# Changing a nanobody against a recombinase domain

The target was a resolvase/invertase-type recombinase catalytic domain-containing protein from Rhodobacterales, possibly a single domain of it.

Target sequence: MSIIWGYILEAPGRPPLAKQREVMRALGVDMSEFGTCWHDKITKGSTRPRSQLTGRNDLLLAVMEGDKVVIAAPLCLGLSERDAAWLLAELAERKVEVTVNGDLDTIKPGDDHSDMLRRVASAHNVHHVRVAKAKARAKSK

The site spanned strands carrying I3, W5 and W38, a helix carrying D58, L61 and A62, and a loop from D30 to T36. It offered large hydrophobic side chains with acidic ones nearby. The binder was a 115-residue nanobody, numbered sequentially here rather than by an antibody scheme.

Starting nanobody: EVQLVESGGGLVQAGESLRLSCAASGSISGIYMMGWYRQPPGKQREGVAAIITKELIQYAESVKGRFAISKANAKNTVYLQMNSLRPEDTAVYYCKVRAGNRVYWGQGTQVTVSS

Here is the predicted structure of the unmutated complex.
Amino acid sequence: MSIIWGYILEAPGRPPLAKQREVMRALGVDMSEFGTCWHDKITKGSTRPRSQLTGRNDLLLAVMEGDKVVIAAPLCLGLSERDAAWLLAELAERKVEVTVNGDLDTIKPGDDHSDMLRRVASAHNVHHVRVAKAKARAKSK
Amino acid sequence: EVQLVESGGGLVQAGESLRLSCAASGSISGIYMMGWYRQPPGKQREGVAAIITKELIQYAESVKGRFAISKANAKNTVYLQMNSLRPEDTAVYYCKVRAGNRVYWGQGTQVTVSS
Repeated sequence: MSIIWGYILEAPGRPPLAKQREVMRALGVDMSEFGTCWHDKITKGSTRPRSQLTGRNDLLLAVMEGDKVVIAAPLCLGLSERDAAWLLAELAERKVEVTVNGDLDTIKPGDDHSDMLRRVASAHNVHHVRVAKAKARAKSK
Repeated sequence: EVQLVESGGGLVQAGESLRLSCAASGSISGIYMMGWYRQPPGKQREGVAAIITKELIQYAESVKGRFAISKANAKNTVYLQMNSLRPEDTAVYYCKVRAGNRVYWGQGTQVTVSS
């Protein structure tokens, strides 16, 4: 018997909260109080995601072998490419299936992560370029 | 398929303590959450405290430091120790259990805190 968990990461460049919640409901996550969805909000980048993403830490404590985790977009896996790769490895270690919204297939325990890692890397590169452009515009004002 | 038996409610004065218990029986394999909710007079039911999976504990902000949830795993029983009770804690308290894709509720027990 498996539980469907969700994880919402509110941070710059990620989908809005309402959109992430829509994905969670659509994929069977219990969005009620004390439900199966964990949530972090970060207003700027962080070099210490494992200490700052306490909702994600709680998710990792909650999941059991055979459970499923739903994430709304590749950028919602973590605050950096390396951080996202770490989360995928931790979920694989726990033998948990991971679904990243309907743009991507489900990753089952034992599956190769290469395609998802490429998408994560691409999403972070695009985000990084956008942040750099926004900072340049702010300084020129 | 899961049966819940609640006990421990009653009438107390502000500042006093009560302990609620909820015993789960029947098809109890797959229980991953046991917790307490309350419905104050004229208000919606709200979460109070929960134990999720092994020992992850969550509390509503309004009860942190005053209430303590615990579990006796051998008995599949969850307890709510309610200390320093206030009139605003007056409510019907419900046990909730999640097992697989099913949710079970207890019958509710009245807690009344007079000033």

At the start, the binder's CDR2 lay against target W5, F34, W38 and the helix, while CDR1 touched I3, F34 and T36. Framework residues Y37 and G47 hydrogen-bonded to target E33, and R98 in CDR3 paired with target D30.

Nothing was measured in a lab: the structures were computed, and every effect was judged from those predictions. Each mutant was made from, and compared with, the best design so far, called the incumbent.

1. Changing I to T at position 52, in CDR2, was predicted to weaken binding. The isoleucine had rested against target W5 and W38, and with threonine the nanobody could not be placed reliably. A smaller side chain bearing a hydroxyl probably made a poor partner for two tryptophan rings.

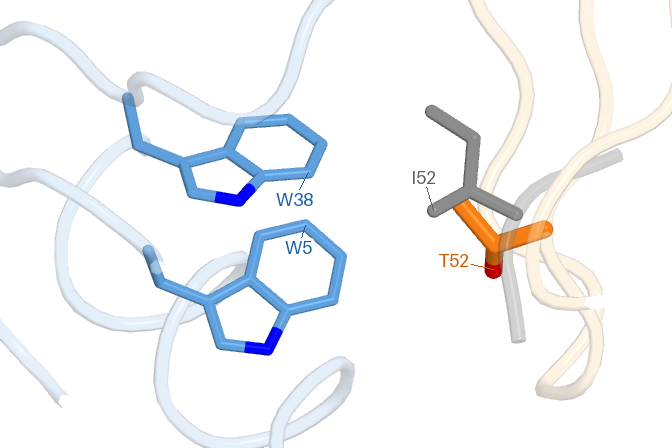
The change I to T at position 52 beside target W5 and W38, with the old side chain gray, the new one orange and target residues blue. Only one of the repeated predictions is pictured each time, with dashes for its possible hydrogen bonds; the discussion ignores those that don't recur across predictions.

2. With N to Q at position 101, in CDR3, computed binding went up. The asparagine had made no consistent contact, whereas the glutamine just grazed target S2. An extra methylene may have helped the amide reach the target, though so faint a contact explained little. This mutant became the incumbent.

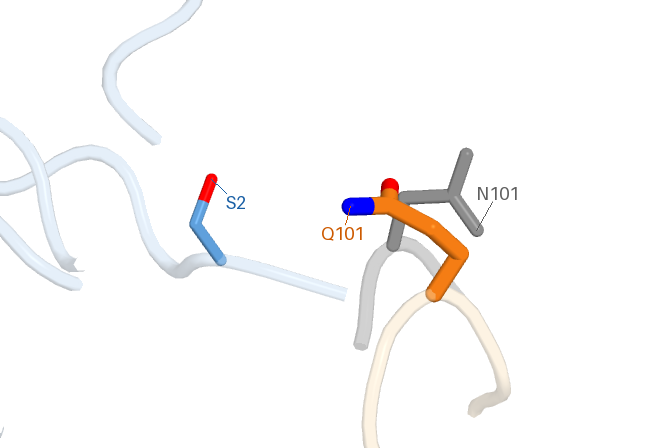
The change N to Q at position 101, with target S2.

3. Y to L at position 32, in CDR1, was predicted to weaken binding greatly. The tyrosine had leaned on target I3, and the mutant had no dependable bound arrangement. Leucine is shorter and lacks a polar tip, so hydrophobicity alone seemed insufficient here.

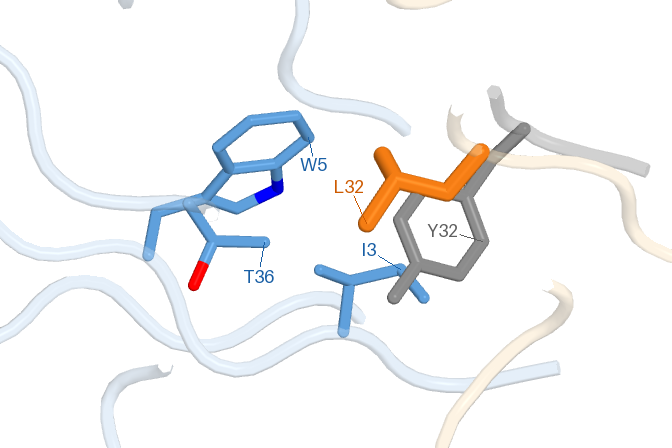
The change Y to L at position 32, with target I3, W5 and T36.

4. Computed binding fell sharply after A to G at position 50, in CDR2. The alanine's methyl group had sat against target F34, and without it the modelled complex became uncertain. Glycine may have left a gap beside the ring, loosened the binder's backbone, or both.

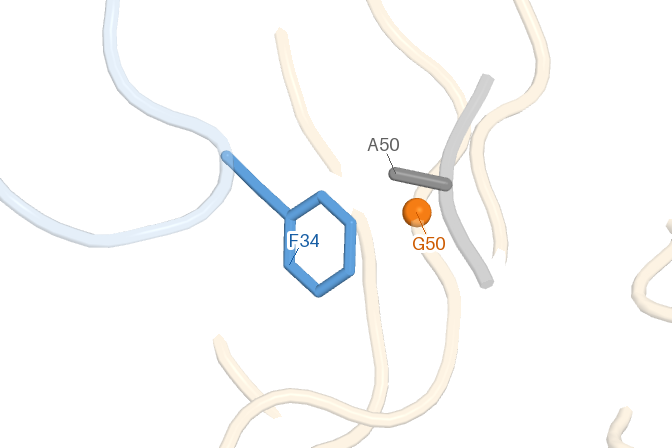
The change A to G at position 50, with target F34.

5. Two CDR2 changes, I to L at position 52 and Q to F at position 58, together lowered computed binding a great deal. Binder I52 had touched target W5 and W38, and binder Q58 had touched F34 and W38. No trustworthy placement emerged for the mutant. Different branching or a bulky new ring could have disturbed the fit among these aromatics, but the two effects could not be separated.

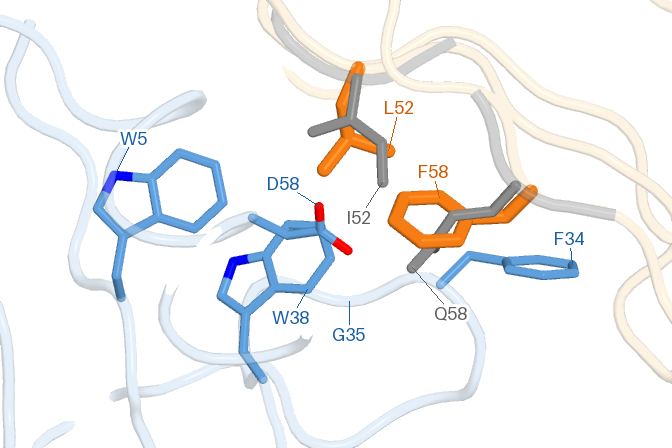
The changes I to L at position 52 and Q to F at position 58, with target W5, F34, G35, W38 and D58.

6. Pairing L to S at position 56, in CDR2, with R to F at position 98, in CDR3, was predicted to weaken binding severely. The leucine had covered target W38, D58, L61 and A62, while the arginine had formed a salt bridge with D30 and a hydrogen bond with S32. The mutant's position was unresolved. Lost hydrophobic cover and lost charge were both plausible causes.

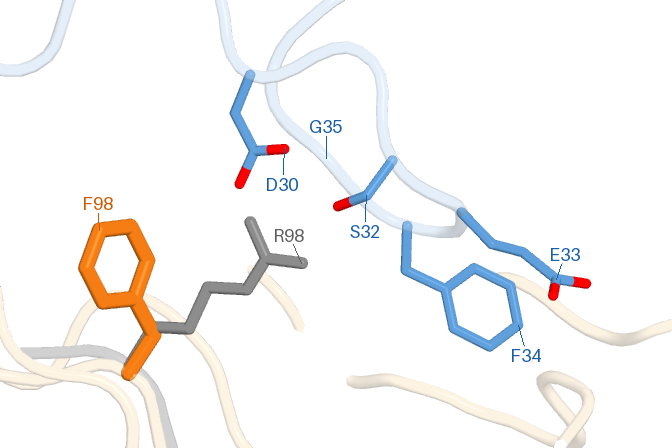
The change R to F at position 98, laid onto the earlier design's pose, with target D30, S32, E33, F34 and G35.

7. Computed binding went down with T to V at position 53 and L to V at position 56, both in CDR2. V53 kept the threonine's contacts with target W5 and A62. V56 still met W38, D58 and L61 but no longer reached A62, while binder K54 picked up a contact with L61. The shorter side chain at 56 may have covered the helix less well, although neither change was tested alone.

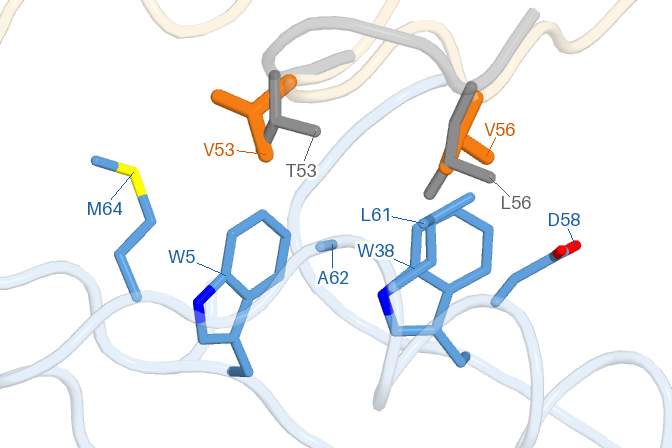
The changes T to V at position 53 and L to V at position 56, with target W5, W38, D58, L61, A62 and M64.

8. A large drop in computed binding followed T to I at position 53 with R to G at position 98. The threonine had fitted against target W5 and A62, and the arginine had engaged D30 and S32. This mutant could not be docked with any certainty. Glycine cannot form a salt bridge, and isoleucine might also have crowded the helix.

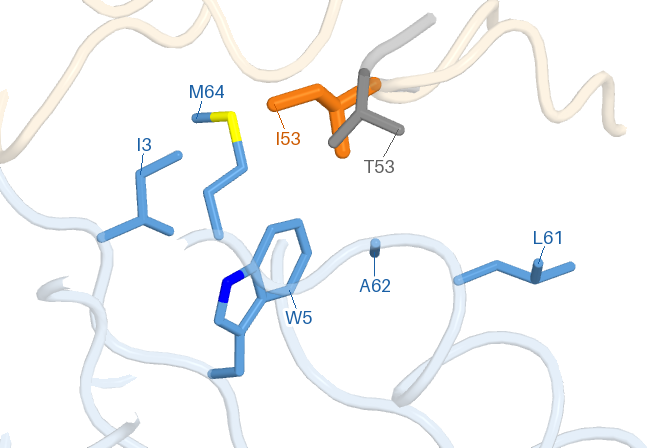
The change T to I at position 53, with target I3, W5, L61, A62 and M64.

9. L to K at position 56 plus R to K at position 98 was predicted to weaken binding markedly. The leucine's contacts with target W38 and the helix, and the arginine's with D30 and S32, gave way to an uncertain complex. Lysine kept the charge at 98 but has fewer hydrogen-bond donors than arginine, and at 56 it brought charge to a largely hydrophobic patch. Either could have mattered.

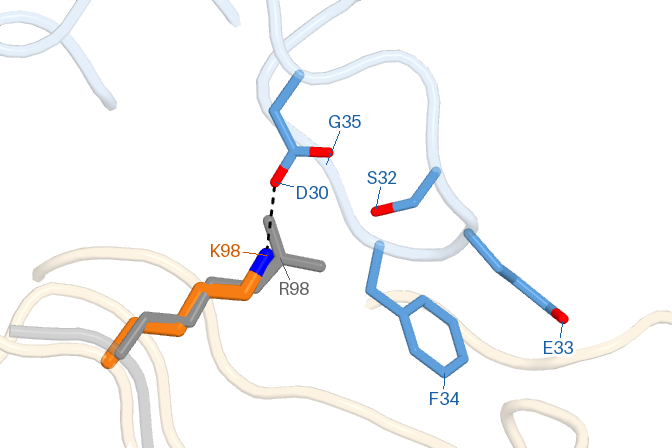
The change R to K at position 98, with target D30, S32, E33, F34 and G35.

10. T to H at position 53 sent computed binding down. The histidine hydrogen-bonded to the backbone of target A62 and touched A62 and M64, but gave up the threonine's contact with W5. Binder M33 also lost target F34. The larger ring perhaps shifted the surrounding fit by more than a new hydrogen bond could repay.

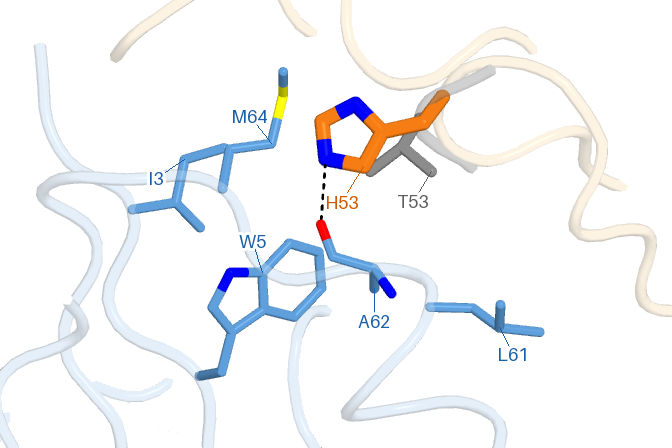
The change T to H at position 53, with target I3, W5, L61, A62 and M64.

11. T to A at position 53 left computed binding about the same. Alanine kept the contact with target A62 and let go of W5, suggesting that neither the threonine's hydroxyl nor its touch on W5 contributed much. The incumbent stayed in place.

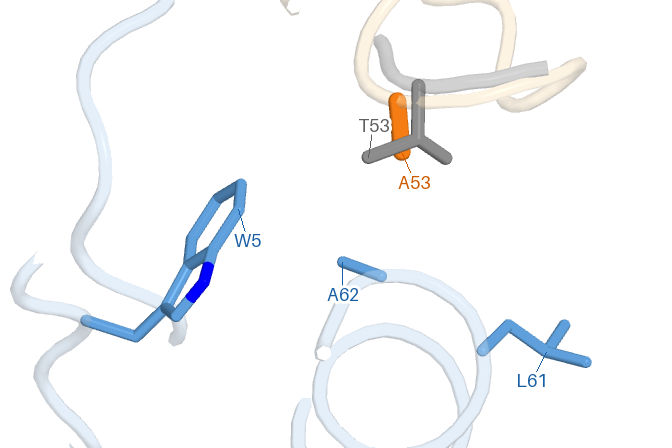
The change T to A at position 53, with target W5, L61 and A62.

12. Combining T to A at position 53 with L to I at position 56 was predicted to strengthen binding. A53 again touched only target A62, and I56 met the same residues as leucine had: W38, D58, L61 and A62. Binder Q58 lost its contact with W38. Since alanine alone had been neutral, the gain pointed to isoleucine, at least alongside A53. Its shape may have fitted better, but the contacts did not show why. Both changes entered the incumbent.

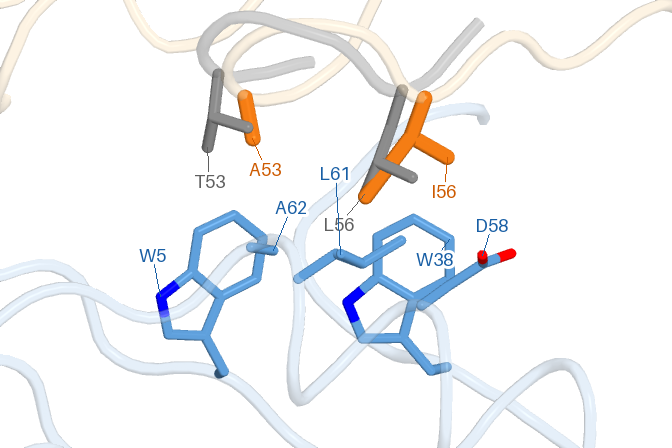
The changes T to A at position 53 and L to I at position 56, with target W5, W38, D58, L61 and A62.

13. Computed binding rose with Y to R at position 32. The tyrosine had lain against target I3 and T36. Arginine kept I3, added M64, hydrogen-bonded to the backbones of M1 and A62, and formed a salt bridge with D67. Elsewhere, binder M33 traded target F34 for W5 and T36, and binder K96 paired with target D30. A long side chain with a charged tip apparently suited this spot, crossing hydrophobic residues to reach polar partners. This became the incumbent.

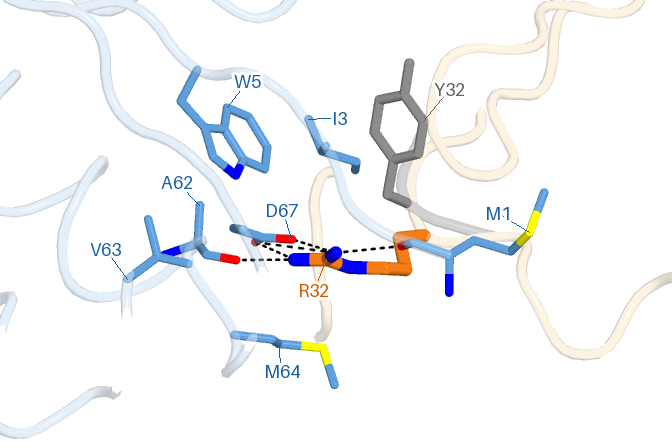
The change Y to R at position 32, with target M1, I3, W5, A62, V63, M64 and D67.

14. R to Y at position 32, together with Y to V at position 59 in CDR2, was predicted to weaken binding substantially. The tyrosine returned to target I3 and T36, giving up the arginine's hydrogen bonds and salt bridge, and the recent gains at binder M33 and K96 vanished. V59 lost the faint touch that Y59 had made on target F34. Undoing the previous change probably explained part of the fall, though the valine may have added to it.

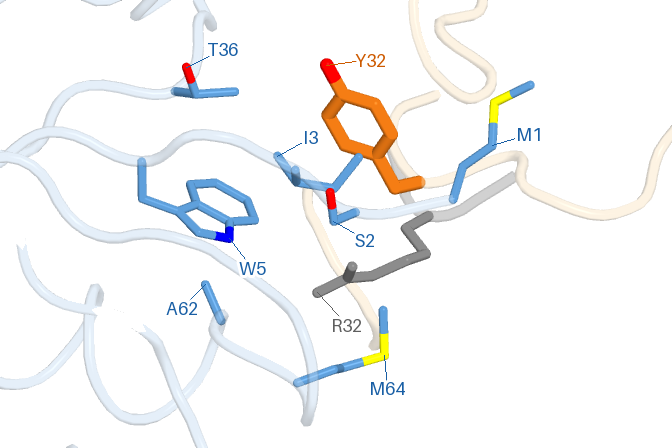
The change R to Y at position 32, with target M1, S2, I3, W5, T36, A62 and M64.

15. With I to T at position 56 and Q to E at position 58, computed binding declined. Where isoleucine had covered target W38 and the helix, threonine only brushed W38 and L61. Binder Q58 had touched F34 and, in this incumbent, W38 again. The glutamate kept only F34 and sat near the negative charge of target D58. Thinner packing and repulsion may both have contributed.

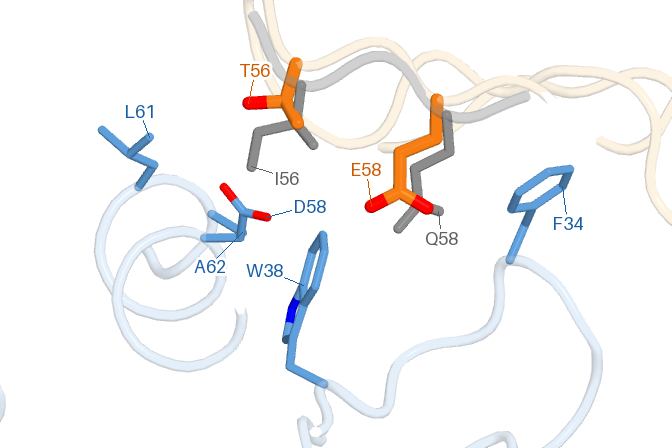
The changes I to T at position 56 and Q to E at position 58, with target F34, W38, D58, L61 and A62.

The best design overall was mutant 13, which carried Y to R at position 32, T to A at position 53, L to I at position 56 and N to Q at position 101. It was predicted to bind far more strongly than the start, with a confidently modelled interface.

Final nanobody: EVQLVESGGGLVQAGESLRLSCAASGSISGIRMMGWYRQPPGKQREGVAAIIAKEIIQYAESVKGRFAISKANAKNTVYLQMNSLRPEDTAVYYCKVRAGQRVYWGQGTQVTVSS

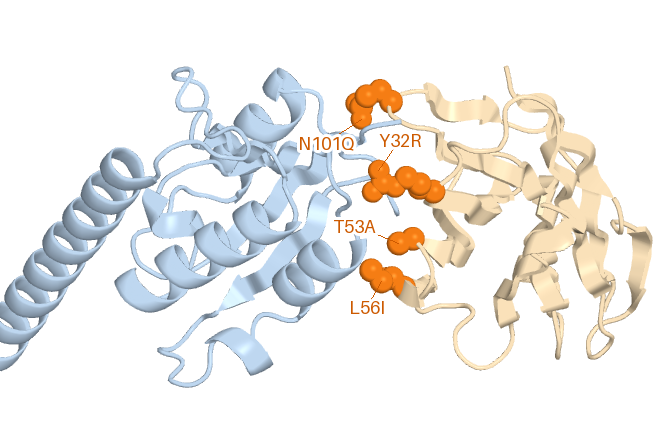
The whole final complex, with the target pale blue, the binder pale orange and the side chains that differ from the start as orange spheres.

For this target, the predictions favored a snug hydrophobic center: binder A50 against target F34, I52 against W5 and W38, M33 against W5 and T36, and I56 across W38 and the helix. Position 53 did best with a small side chain, and neutral Q58 lay against F34 and W38.

Around that center, they favored long polar or positive side chains. Binder R32 reached target D67 and nearby backbone, K96 and R98 paired with D30, and Q101 ended up hydrogen-bonded to the backbones of I4 and G28. Framework Y37 and G47 kept their hydrogen bonds to target E33.

The predictions argued against leucine at 32, glycine at 50, threonine at 52 and histidine at 53. With less certainty, because these changes came in pairs, they also disfavored shorter or polar side chains at 56, an acid or a bulky ring at 58, and any of the tested replacements for R98.